Scientist: The target is the META domain-containing protein from Mangrovibacterium, and the binder is a 72-residue minibinder.
Target sequence: MKNRITKRFKLIIFLVAMLVSASCQKTEGPTEQIFQSWEVTGFVSIESITYAKSDDTPIILTLDAGNTYSLQLNTNSCGGDLLKISGLSIQFDRPTCTEACCDSPFAERVVELLPSVSMYKVEDNTLRLSITDWGFIECELVEN
Starting binder, our first template: ESPNERYRRLFIEFSRLLAQVKDERAREEFFELLFAFARRYAKGGFGSPEEEEEFLRRLEELVERLARYVAQ

Structure prediction before any mutation:
């Protein structure tokens, strides 16, 4: 009685385990999370208190898995290559931008700082870009 | 050396050592420590010069600890 039920029960458990293994398909590693659009919200600098930018225009940094990036400013659009991205390391090539007037001082500062970024961390909806001799650029995930 | 110049020097030294850490988990932990110091310093508002000195001393101790970690 119990032996035949036990064998069938073990077979069912084995089949369920195989189905669970076959249905596991999540692939969001920390590095994969960075390839999204991020609103640049402010700086954490060694010289200043944390602050938000002073105008309403969203500054949007988009990182692409093809190792390129784009940066939408007030008026201009910029783009370039990600020269390195692994673990906590990231390196932006110098952005190439359109040359219309005018972007805000905040947006222009972001363009100046990007090539100096060396490390990053994604935590929840926040991207932090570290600049060794200066501080951090803070970004928030663009919803939708 | 002013407190701000001392902070800036320690921040730079910590960041350069951190780039040499090969173990990924250790790098993440030290990155969070660096960010915590940076965020605290950016807020300012130390209640006294003694509190600011203690903050800088703790950062200096952390830099020395990281330097020894990297050196082994």
């Amino acid at each position: 009685m119990k032996n035949r039920i036990t064998k069938r029960f073990k077979l069912i458990i084995f089949l369920v385990a195989m189905l669970v293994s076959a249905s596991c398909q999540k692939t969001e590693g920390p590095t994969e999370q960075i390839f999204q659009s991020w609103e640049v919200t402010g700086f954490v600098s060694i010289e200043s208190i944390t602050y938000a930018k002073s105008d309403d225009t969203p500054i949007i940094l988009t990182l692409d898995a093809g190792n390129t990036y784009s940066l939408q400013l007030n008026t201009n659009s910029c783009g370039g290559d990600l020269l390195k991205i692994s673990g906590l390391s990231i390196q932006f090539d110098r952005p190439t931008c359109t040359e219309a007037c005018c972007d805000s001082p905040f947006a222009e500062r972001v363009v100046e700082l990007l090539p100096s970024v060396s490390m990053y961390k994604v935590e929840d909806n926040t991207l932090r870009l570290s600049i060794t001799d200066w501080g951090f650029i803070e970004c928030e995930l663009v919803e939708n | 050396e002013s407190p701000n110049e001392r902070y800036r020097r320690l921040f730079i030294e910590f960041s350069r050592l951190l780039a040499q850490v090969k173990d990924e988990r250790a790098r993440e932990e030290f990155f969070e420590l660096l960010f915590a110091f940076a965020r605290r310093y950016a807020k300012g508002g130390f209640g006294s010069p003694e509190e600011e000195e203690e903050f800088l001393r703790r950062l200096e101790e952390l830099v020395e600890r990281l330097a020894r970690y990297v050196a082994q």
All structures and binding outcomes discussed here are computed by a structure prediction model, not measured, so real binding remains unknown. The first mutant is Glu32Trp, in helix 2 of the binder. What does Glu32 touch beforehand?

Colleague: Nothing that can be named with confidence, because the model finds no trustworthy placement for the template on the target. With Trp32, predicted binding is reduced, and there is still no reliable pose. The substitution trades a negative charge for a bulky aromatic ring, but no contacts are available to explain the result. The template stays as it is.

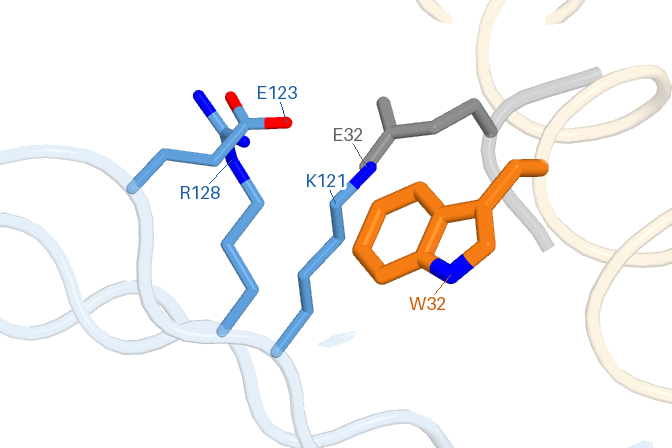
Close-up of Glu32Trp near target residues Lys121, Glu123 and Arg128, with the old side chain in gray, the new one in orange and the target in blue. Dashes in these pictures mark polar contacts in a single prediction; the text follows the consensus of the predictions, so the two can differ.

Scientist: Next is Glu28Arg, also in helix 2, which turns a negative side chain positive. How does it compare?

Colleague: Glu28 has no dependable contacts in the template either. The modelled interaction gets weaker with Arg28, and the mutant also lacks a confident pose. The charge reversal may matter, but that is only a guess here. Glu28 is kept.

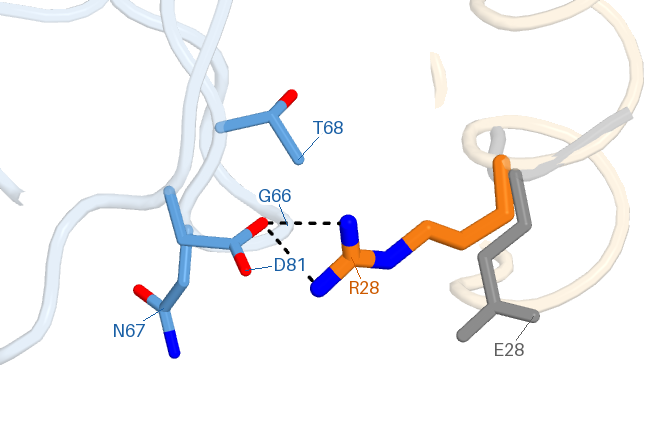
Close-up of Glu28Arg with target residues Gly66, Asn67, Thr68 and Asp81, the old binder laid onto the new pose.

Scientist: Then a triple mutant in helix 2, Glu28Met/Phe35Met/Tyr41Ile. It removes one charge and two aromatic rings.

Colleague: None of the three original residues has a reliable contact to lose. Predicted binding is weaker for the mutant, again with no settled placement. Since the three substitutions arrive together, the drop can't be assigned to any one of them. The template is unchanged.

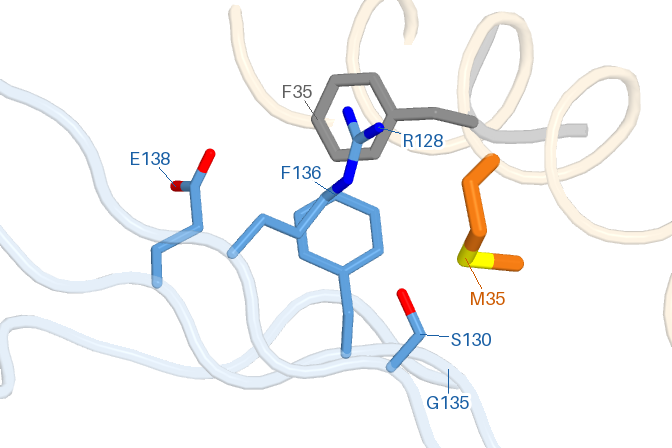
Close-up of Phe35Met from the triple mutant, with target residues Arg128, Ser130, Gly135, Phe136 and Glu138.

Scientist: What about Phe35Val alone?

Colleague: Phe35 still has no confidently modelled partner. This substitution is predicted to weaken binding, and Val35 gains no trustworthy contact. Valine is smaller and has no aromatic ring, so lost surface is a possible reason, though the contacts can't confirm it. Phe35 remains.

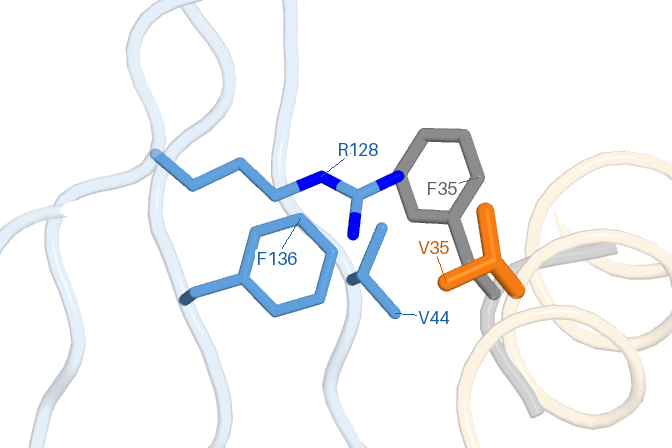
Close-up of Phe35Val with target residues Val44, Arg128 and Phe136, the old binder laid onto the new pose.

Scientist: Now Ala38Arg/Ala42Ile, two small side chains in helix 2 replaced by larger ones.

Colleague: The template offers no dependable contacts for either alanine. Predicted binding is reduced in the double mutant, and the pose stays uncertain. Added bulk could be unwelcome at one site or both, but the pair doesn't say which. Both alanines stay.

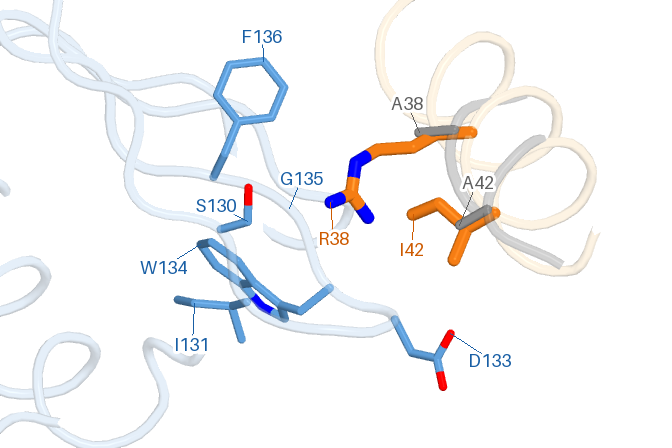
Close-up of Ala38Arg/Ala42Ile with target residues Ser130, Ile131, Asp133, Trp134, Gly135 and Phe136, the old binder laid onto the new pose.

Scientist: Back to position 32 with Glu32Asp. The charge is the same and the side chain is slightly shorter.

Colleague: Glu32 starts with no confident contacts. Predicted binding is much stronger with Asp32, and the model now places the binder confidently. Asp32 sits against the target's Lys121 and forms a salt bridge with it, although the target's Glu123, also negative, is close by. The shorter acid may suit this spot better, but the contacts don't show why glutamate fares so differently. Glu32Asp is carried forward into the template.

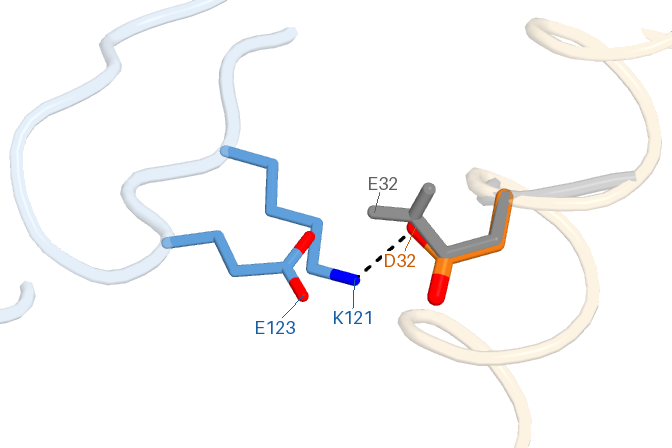
Close-up of Glu32Asp with target residues Lys121 and Glu123, the old binder laid onto the new pose.

Scientist: With that template, the next mutant is Ile12Leu in helix 1. What is Ile12 doing?

Colleague: It packs against Asp133, in a loop of the target. With Leu12, predicted binding is far weaker and the confident pose disappears. Isoleucine and leucine are the same size and equally greasy, so their shape is the main difference. The contacts don't explain so large a drop. Ile12 stays.

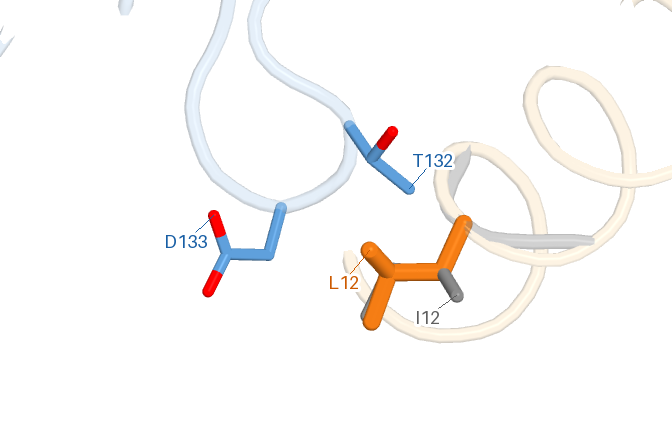
Close-up of Ile12Leu with target residues Thr132 and Asp133, the mutant laid onto the earlier design's pose.

Scientist: Consider Phe30Tyr/Phe31Leu/Tyr41Leu, all in helix 2.

Colleague: Their roles differ. Phe31 lies against the target's Met119, Tyr120, Lys121, Arg128, Ser130 and Phe136. Tyr41 packs on Ile46, while Phe30 has no steady target contact. The triple mutant is predicted to bind far more weakly, with no confident placement. Losing the broad ring of Phe31 is a plausible cause, but the other two changes come with it. All three are dropped.

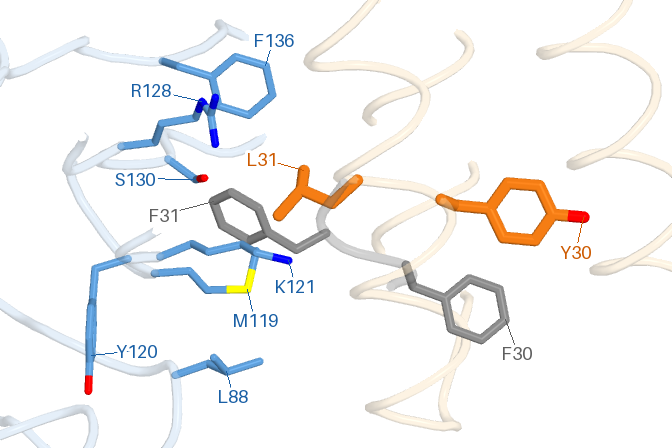
Close-up of Phe31Leu and Phe30Tyr with target residues Leu88, Met119, Tyr120, Lys121, Arg128, Ser130 and Phe136.

Scientist: Phe31Arg tests that position by itself, then.

Colleague: Yes, with the same six target neighbours at stake. The modelled interaction gets much weaker, and the pose is lost. Here the effect belongs to position 31 alone. Arginine brings a positive charge close to Lys121 and Arg128, which are also positive, so repulsion and the loss of the ring are likely reasons. Phe31 is retained.

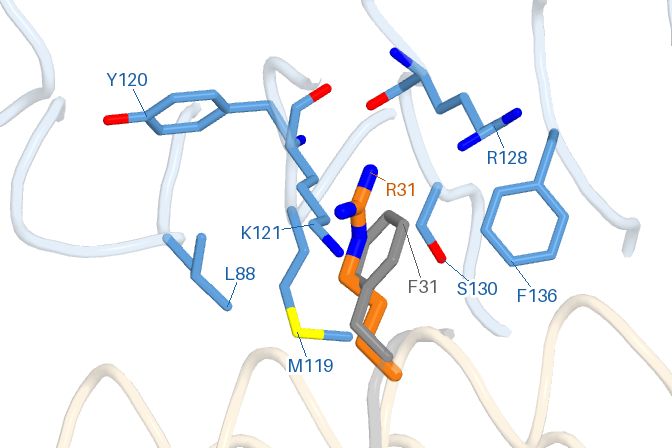
Close-up of Phe31Arg with target residues Leu88, Met119, Tyr120, Lys121, Arg128, Ser130 and Phe136, the mutant laid onto the earlier design's pose.

Scientist: And Arg27Met/Glu28Thr, at the start of the same face?

Colleague: Arg27 packs on the target's Leu88, and Glu28 makes only slight contact with Leu88 and Lys121. Predicted binding is reduced, though this time the pose holds. Met27 still packs on Leu88, and Thr28 now packs on Lys121. Contact alone is evidently not enough. The pair gives up two charges, including a negative one near Lys121, which may be the cost. The template keeps Arg27 and Glu28.

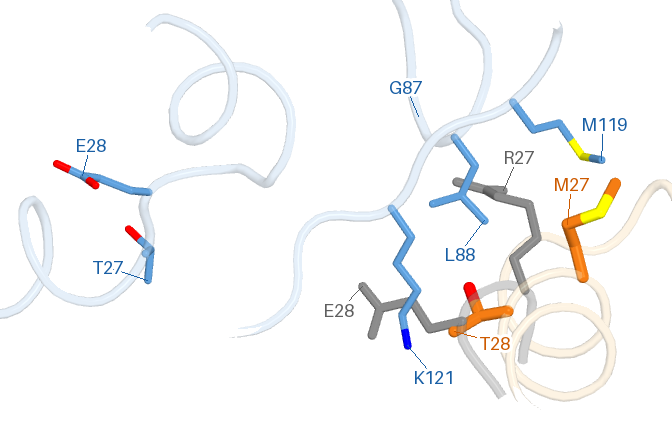
Close-up of Arg27Met/Glu28Thr with target residues Thr27, Glu28, Gly87, Leu88, Met119 and Lys121.

Scientist: Phe35Asp puts a negative charge in place of an aromatic ring. What does Phe35 touch now that there is a pose?

Colleague: It packs on Val44, Arg128, Phe136 and Glu138 of the target. The substitution is predicted to weaken binding severely, and no confident pose survives. Aspartate is small and charged, a poor match for Val44 and Phe136, and it would sit near the like charge of Glu138. Phe35 stays.

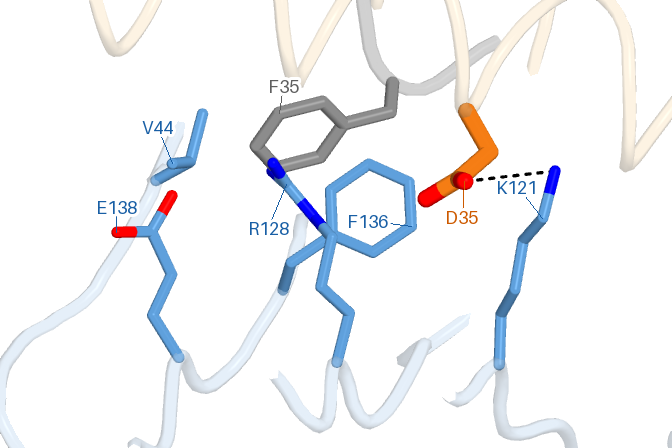
Close-up of Phe35Asp with target residues Val44, Lys121, Arg128, Phe136 and Glu138.

Scientist: In helix 1, how does Ser15Leu do?

Colleague: Ser15 packs on Thr132, a polar loop residue of the target. With Leu15, predicted binding is much weaker and the placement is lost. The likely reason is that a larger, greasy side chain doesn't fit where a small polar one does. Ser15 is kept.

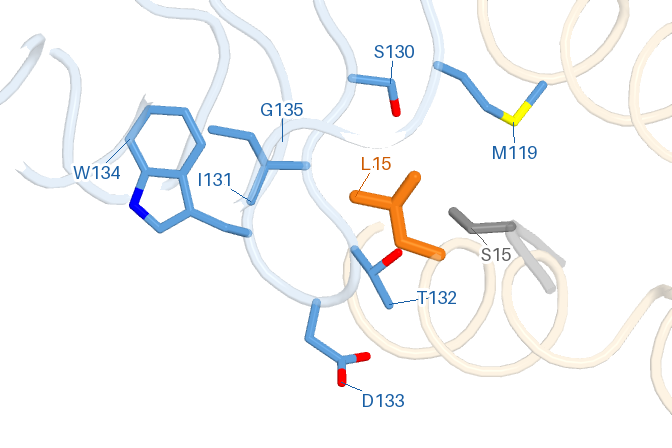
Close-up of Ser15Leu with target residues Met119, Ser130, Ile131, Thr132, Asp133, Trp134 and Gly135.

Scientist: Next, Asp32Glu/Phe35Met/Ala38Val, which restores the original residue at 32 and changes two neighbours on the helix.

Colleague: Asp32 holds its salt bridge with Lys121, Phe35 covers Val44, Arg128, Phe136 and Glu138, and Ala38 packs on Phe136. Predicted binding is far weaker for the mutant, and the confident pose vanishes. Glutamate at 32 had no confident pose in the starting design either, so that reversal may contribute. The shares of Met35 and Val38 can't be separated. None of this is adopted.

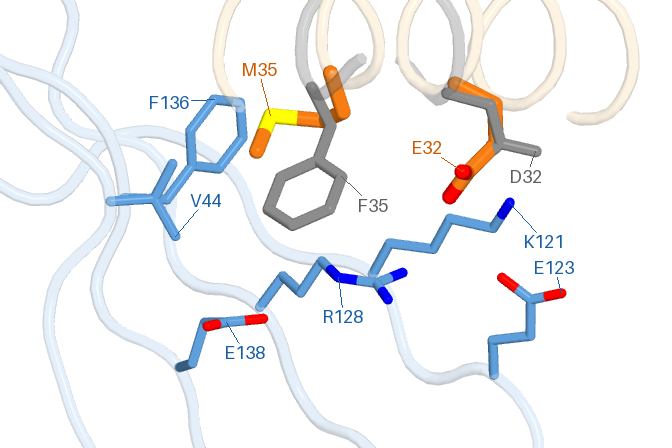
Close-up of Phe35Met and Asp32Glu with target residues Val44, Lys121, Glu123, Arg128, Phe136 and Glu138, the mutant laid onto the earlier design's pose.

Scientist: Tyr41Arg, on its own?

Colleague: Tyr41 packs on the target's Ile46. Predicted binding is essentially unchanged, and Arg41 packs on Ile46 too. Both side chains are long enough to lie along that residue, which probably explains the tolerance. With no gain, Tyr41 stays in the template.

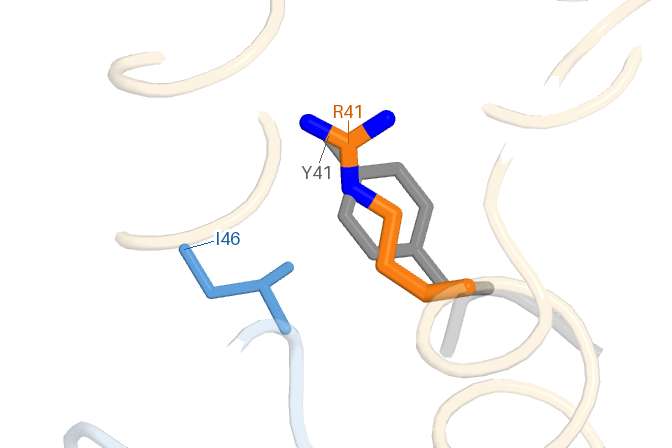
Close-up of Tyr41Arg with target residue Ile46.

Scientist: Then Phe11Gln/Asp32Ala/Phe35Met, spread over helices 1 and 2.

Colleague: Phe11 packs on Thr132, Gly135 and Phe136. Asp32 has its salt bridge with Lys121, and Phe35 has the contacts already described. The triple mutant is predicted to bind far more weakly, with its placement lost. It removes two aromatic rings and one useful charge together, so any of these losses could be responsible. The template is unchanged.

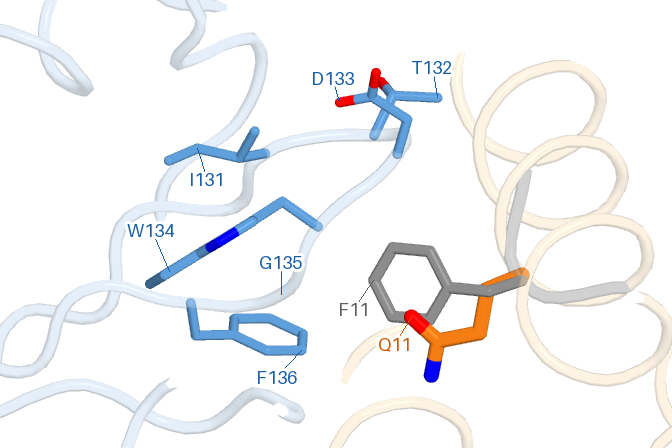
Close-up of Phe11Gln with target residues Ile131, Thr132, Asp133, Trp134, Gly135 and Phe136, the mutant laid onto the earlier design's pose.

Scientist: Arg8Tyr, near the start of helix 1?

Colleague: Arg8 only grazes Ile46. Even so, predicted binding is much weaker with Tyr8, and no confident pose remains. So slight a contact doesn't account for so large an effect, and the reason stays open. Arg8 is kept.

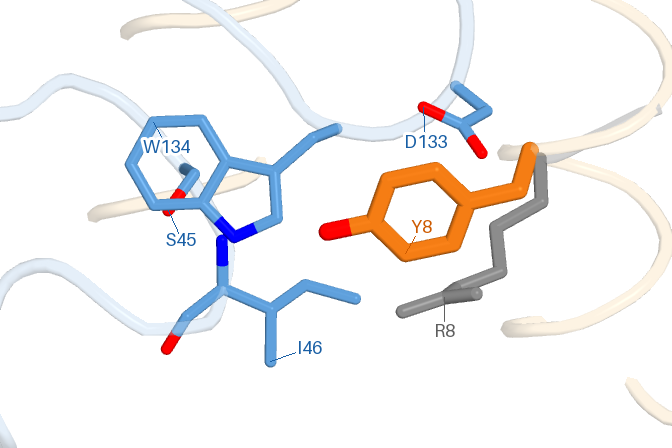
Close-up of Arg8Tyr with target residues Ser45, Ile46, Asp133 and Trp134, the mutant laid onto the earlier design's pose.

Scientist: Now Ile12Lys/Arg25Glu/Ala42Gln.

Colleague: Ile12 packs on Asp133, Ala42 packs on Val44 and Ser45, and Arg25 has no steady target contact. Predicted binding is greatly improved, and the pose shifts. Lys12 now packs on both Ile46 and Asp133. Gln42 packs on Val44, and its side chain hydrogen-bonds to the backbone of Phe43. Glu25 still touches nothing steadily. Elsewhere, Ser15 gains a hydrogen bond to the backbone of Asp133 and Arg16 a salt bridge with Asp133, while Phe11 loses Thr132. Positive charge near Asp133 probably helps, but the three substitutions aren't separated. All three join Glu32Asp in the template.

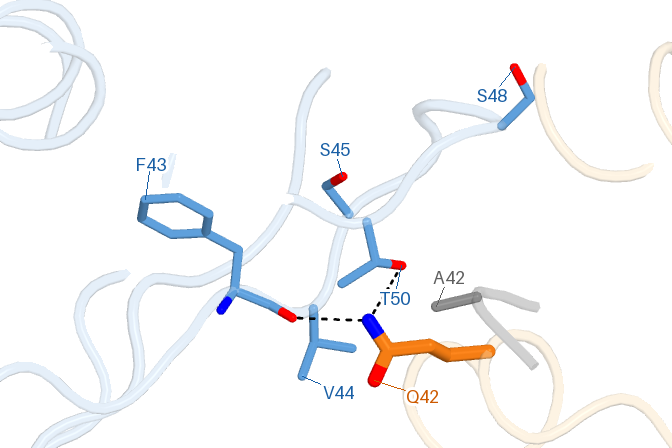
Close-up of Ala42Gln with target residues Phe43, Val44, Ser45, Ser48 and Thr50.

Scientist: On that template, Phe35Tyr/Leu62Thr. Position 62 is in helix 3.

Colleague: Phe35 has its four target neighbours, and Leu62 has no steady contact. The mutant is predicted to strengthen binding, a plain gain rather than a huge one. Tyr35 stays packed on Arg128 and Phe136 and adds a hydrogen bond to Glu138, though it gives up Val44. Arg39 now packs on Val44, and Gln42 also hydrogen-bonds to the backbone of Ser45. Tyrosine keeps the ring and adds a polar group, a likely advantage beside Glu138. Thr62 touches nothing steadily, but its share is untested. Both are carried forward.

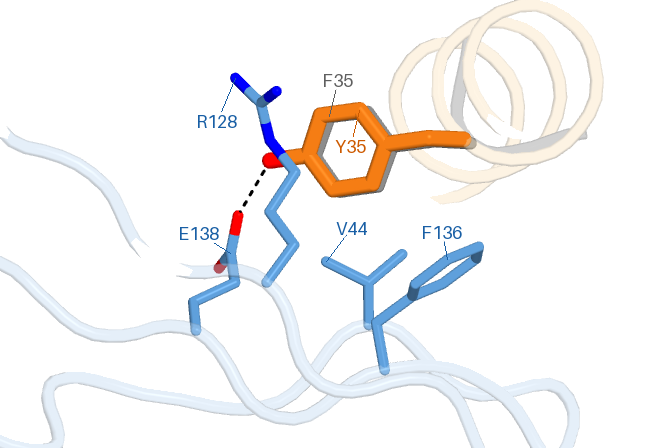
Close-up of Phe35Tyr with target residues Val44, Arg128, Phe136 and Glu138.

Scientist: And Lys12Leu/Tyr35Arg?

Colleague: Lys12 packs on Ile46 and Asp133; Tyr35 packs on Arg128 and Phe136 and hydrogen-bonds to Glu138. Predicted binding is far weaker, and the pose shifts. Leu12 keeps both neighbours. Arg35 packs on Val44 and forms a salt bridge with Glu138, but it sits close to the like charge of Arg128. Phe11 picks up Val44 and Ser45 while losing Trp134 and Phe136. The lost ring at 35 and lost charge at 12 may both hurt, and the pair doesn't divide the blame. The template stands.

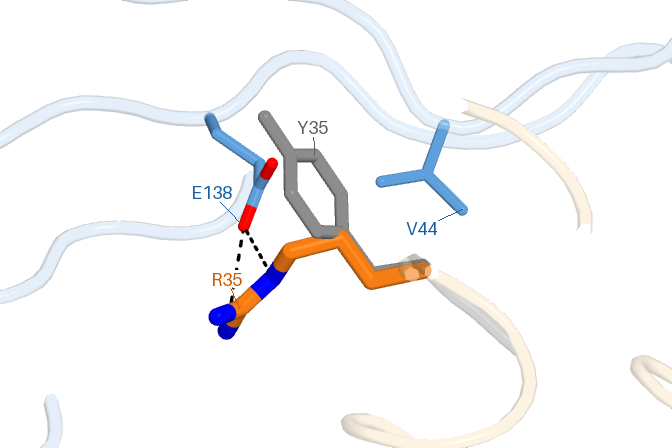
Close-up of Tyr35Arg with target residues Val44 and Glu138, the old binder laid onto the new pose.

Scientist: Which design comes out best overall?

Colleague: The template as it stands, carrying Ile12Lys/Arg25Glu/Glu32Asp/Phe35Tyr/Ala42Gln/Leu62Thr. Its predicted binding is far stronger than the starting design's, with a confident pose.
Best design: ESPNERYRRLFKEFSRLLAQVKDEEAREEFFDLLYAFARRYQKGGFGSPEEEEEFLRRLEETVERLARYVAQ

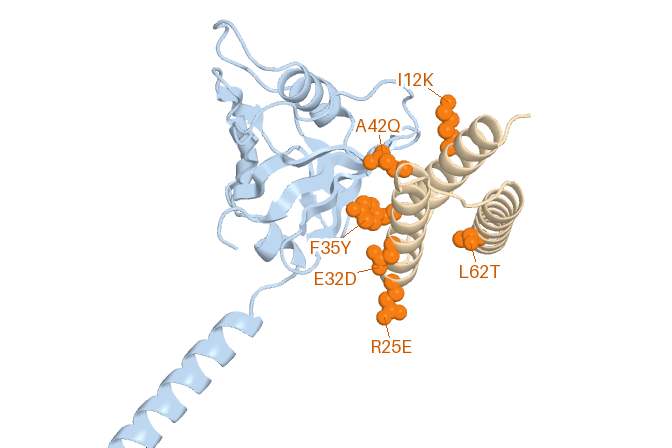
The whole final complex, with the target in pale blue, the binder in pale orange and the side chains that differ from the start as orange spheres.

Scientist: So what does this target want from a binder?

Colleague: The predictions favor aromatic side chains at the centre of helix 2. Phe31 covers Met119, Tyr120 and Phe136, and arginine there fails on its own. Position 35 wants a ring, with tyrosine the best seen; aspartate and valine each do worse alone, and methionine and arginine appear only in weaker combinations. In helix 1, Phe11 packs on Ile46, Trp134, Gly135 and Phe136, and its one replacement, glutamine, came in a losing group.

Around that core, charge should match. Asp32 and Glu28 both pair with Lys121. At 32, aspartate is clearly favored over glutamate, for reasons the contacts leave open. Near Asp133, Arg16 forms a salt bridge, and Lys12 appears in the best design, while leucine at 12 does badly alone. Arg39 pairs with Glu138, though neither Arg16 nor Arg39 was varied.

At the edges, position 15 favors a small polar serine, and Gln42 reaches the backbone of Phe43 and Ser45. Ala38, against Phe136, is probably best left small, though larger residues were tried only in combinations. Position 41 accepts tyrosine or arginine beside Ile46. Arg8 is best left alone, even without an explanation.

What to avoid is positive charge beside Lys121 and Arg128, negative charge at 35, and greasy bulk at 15.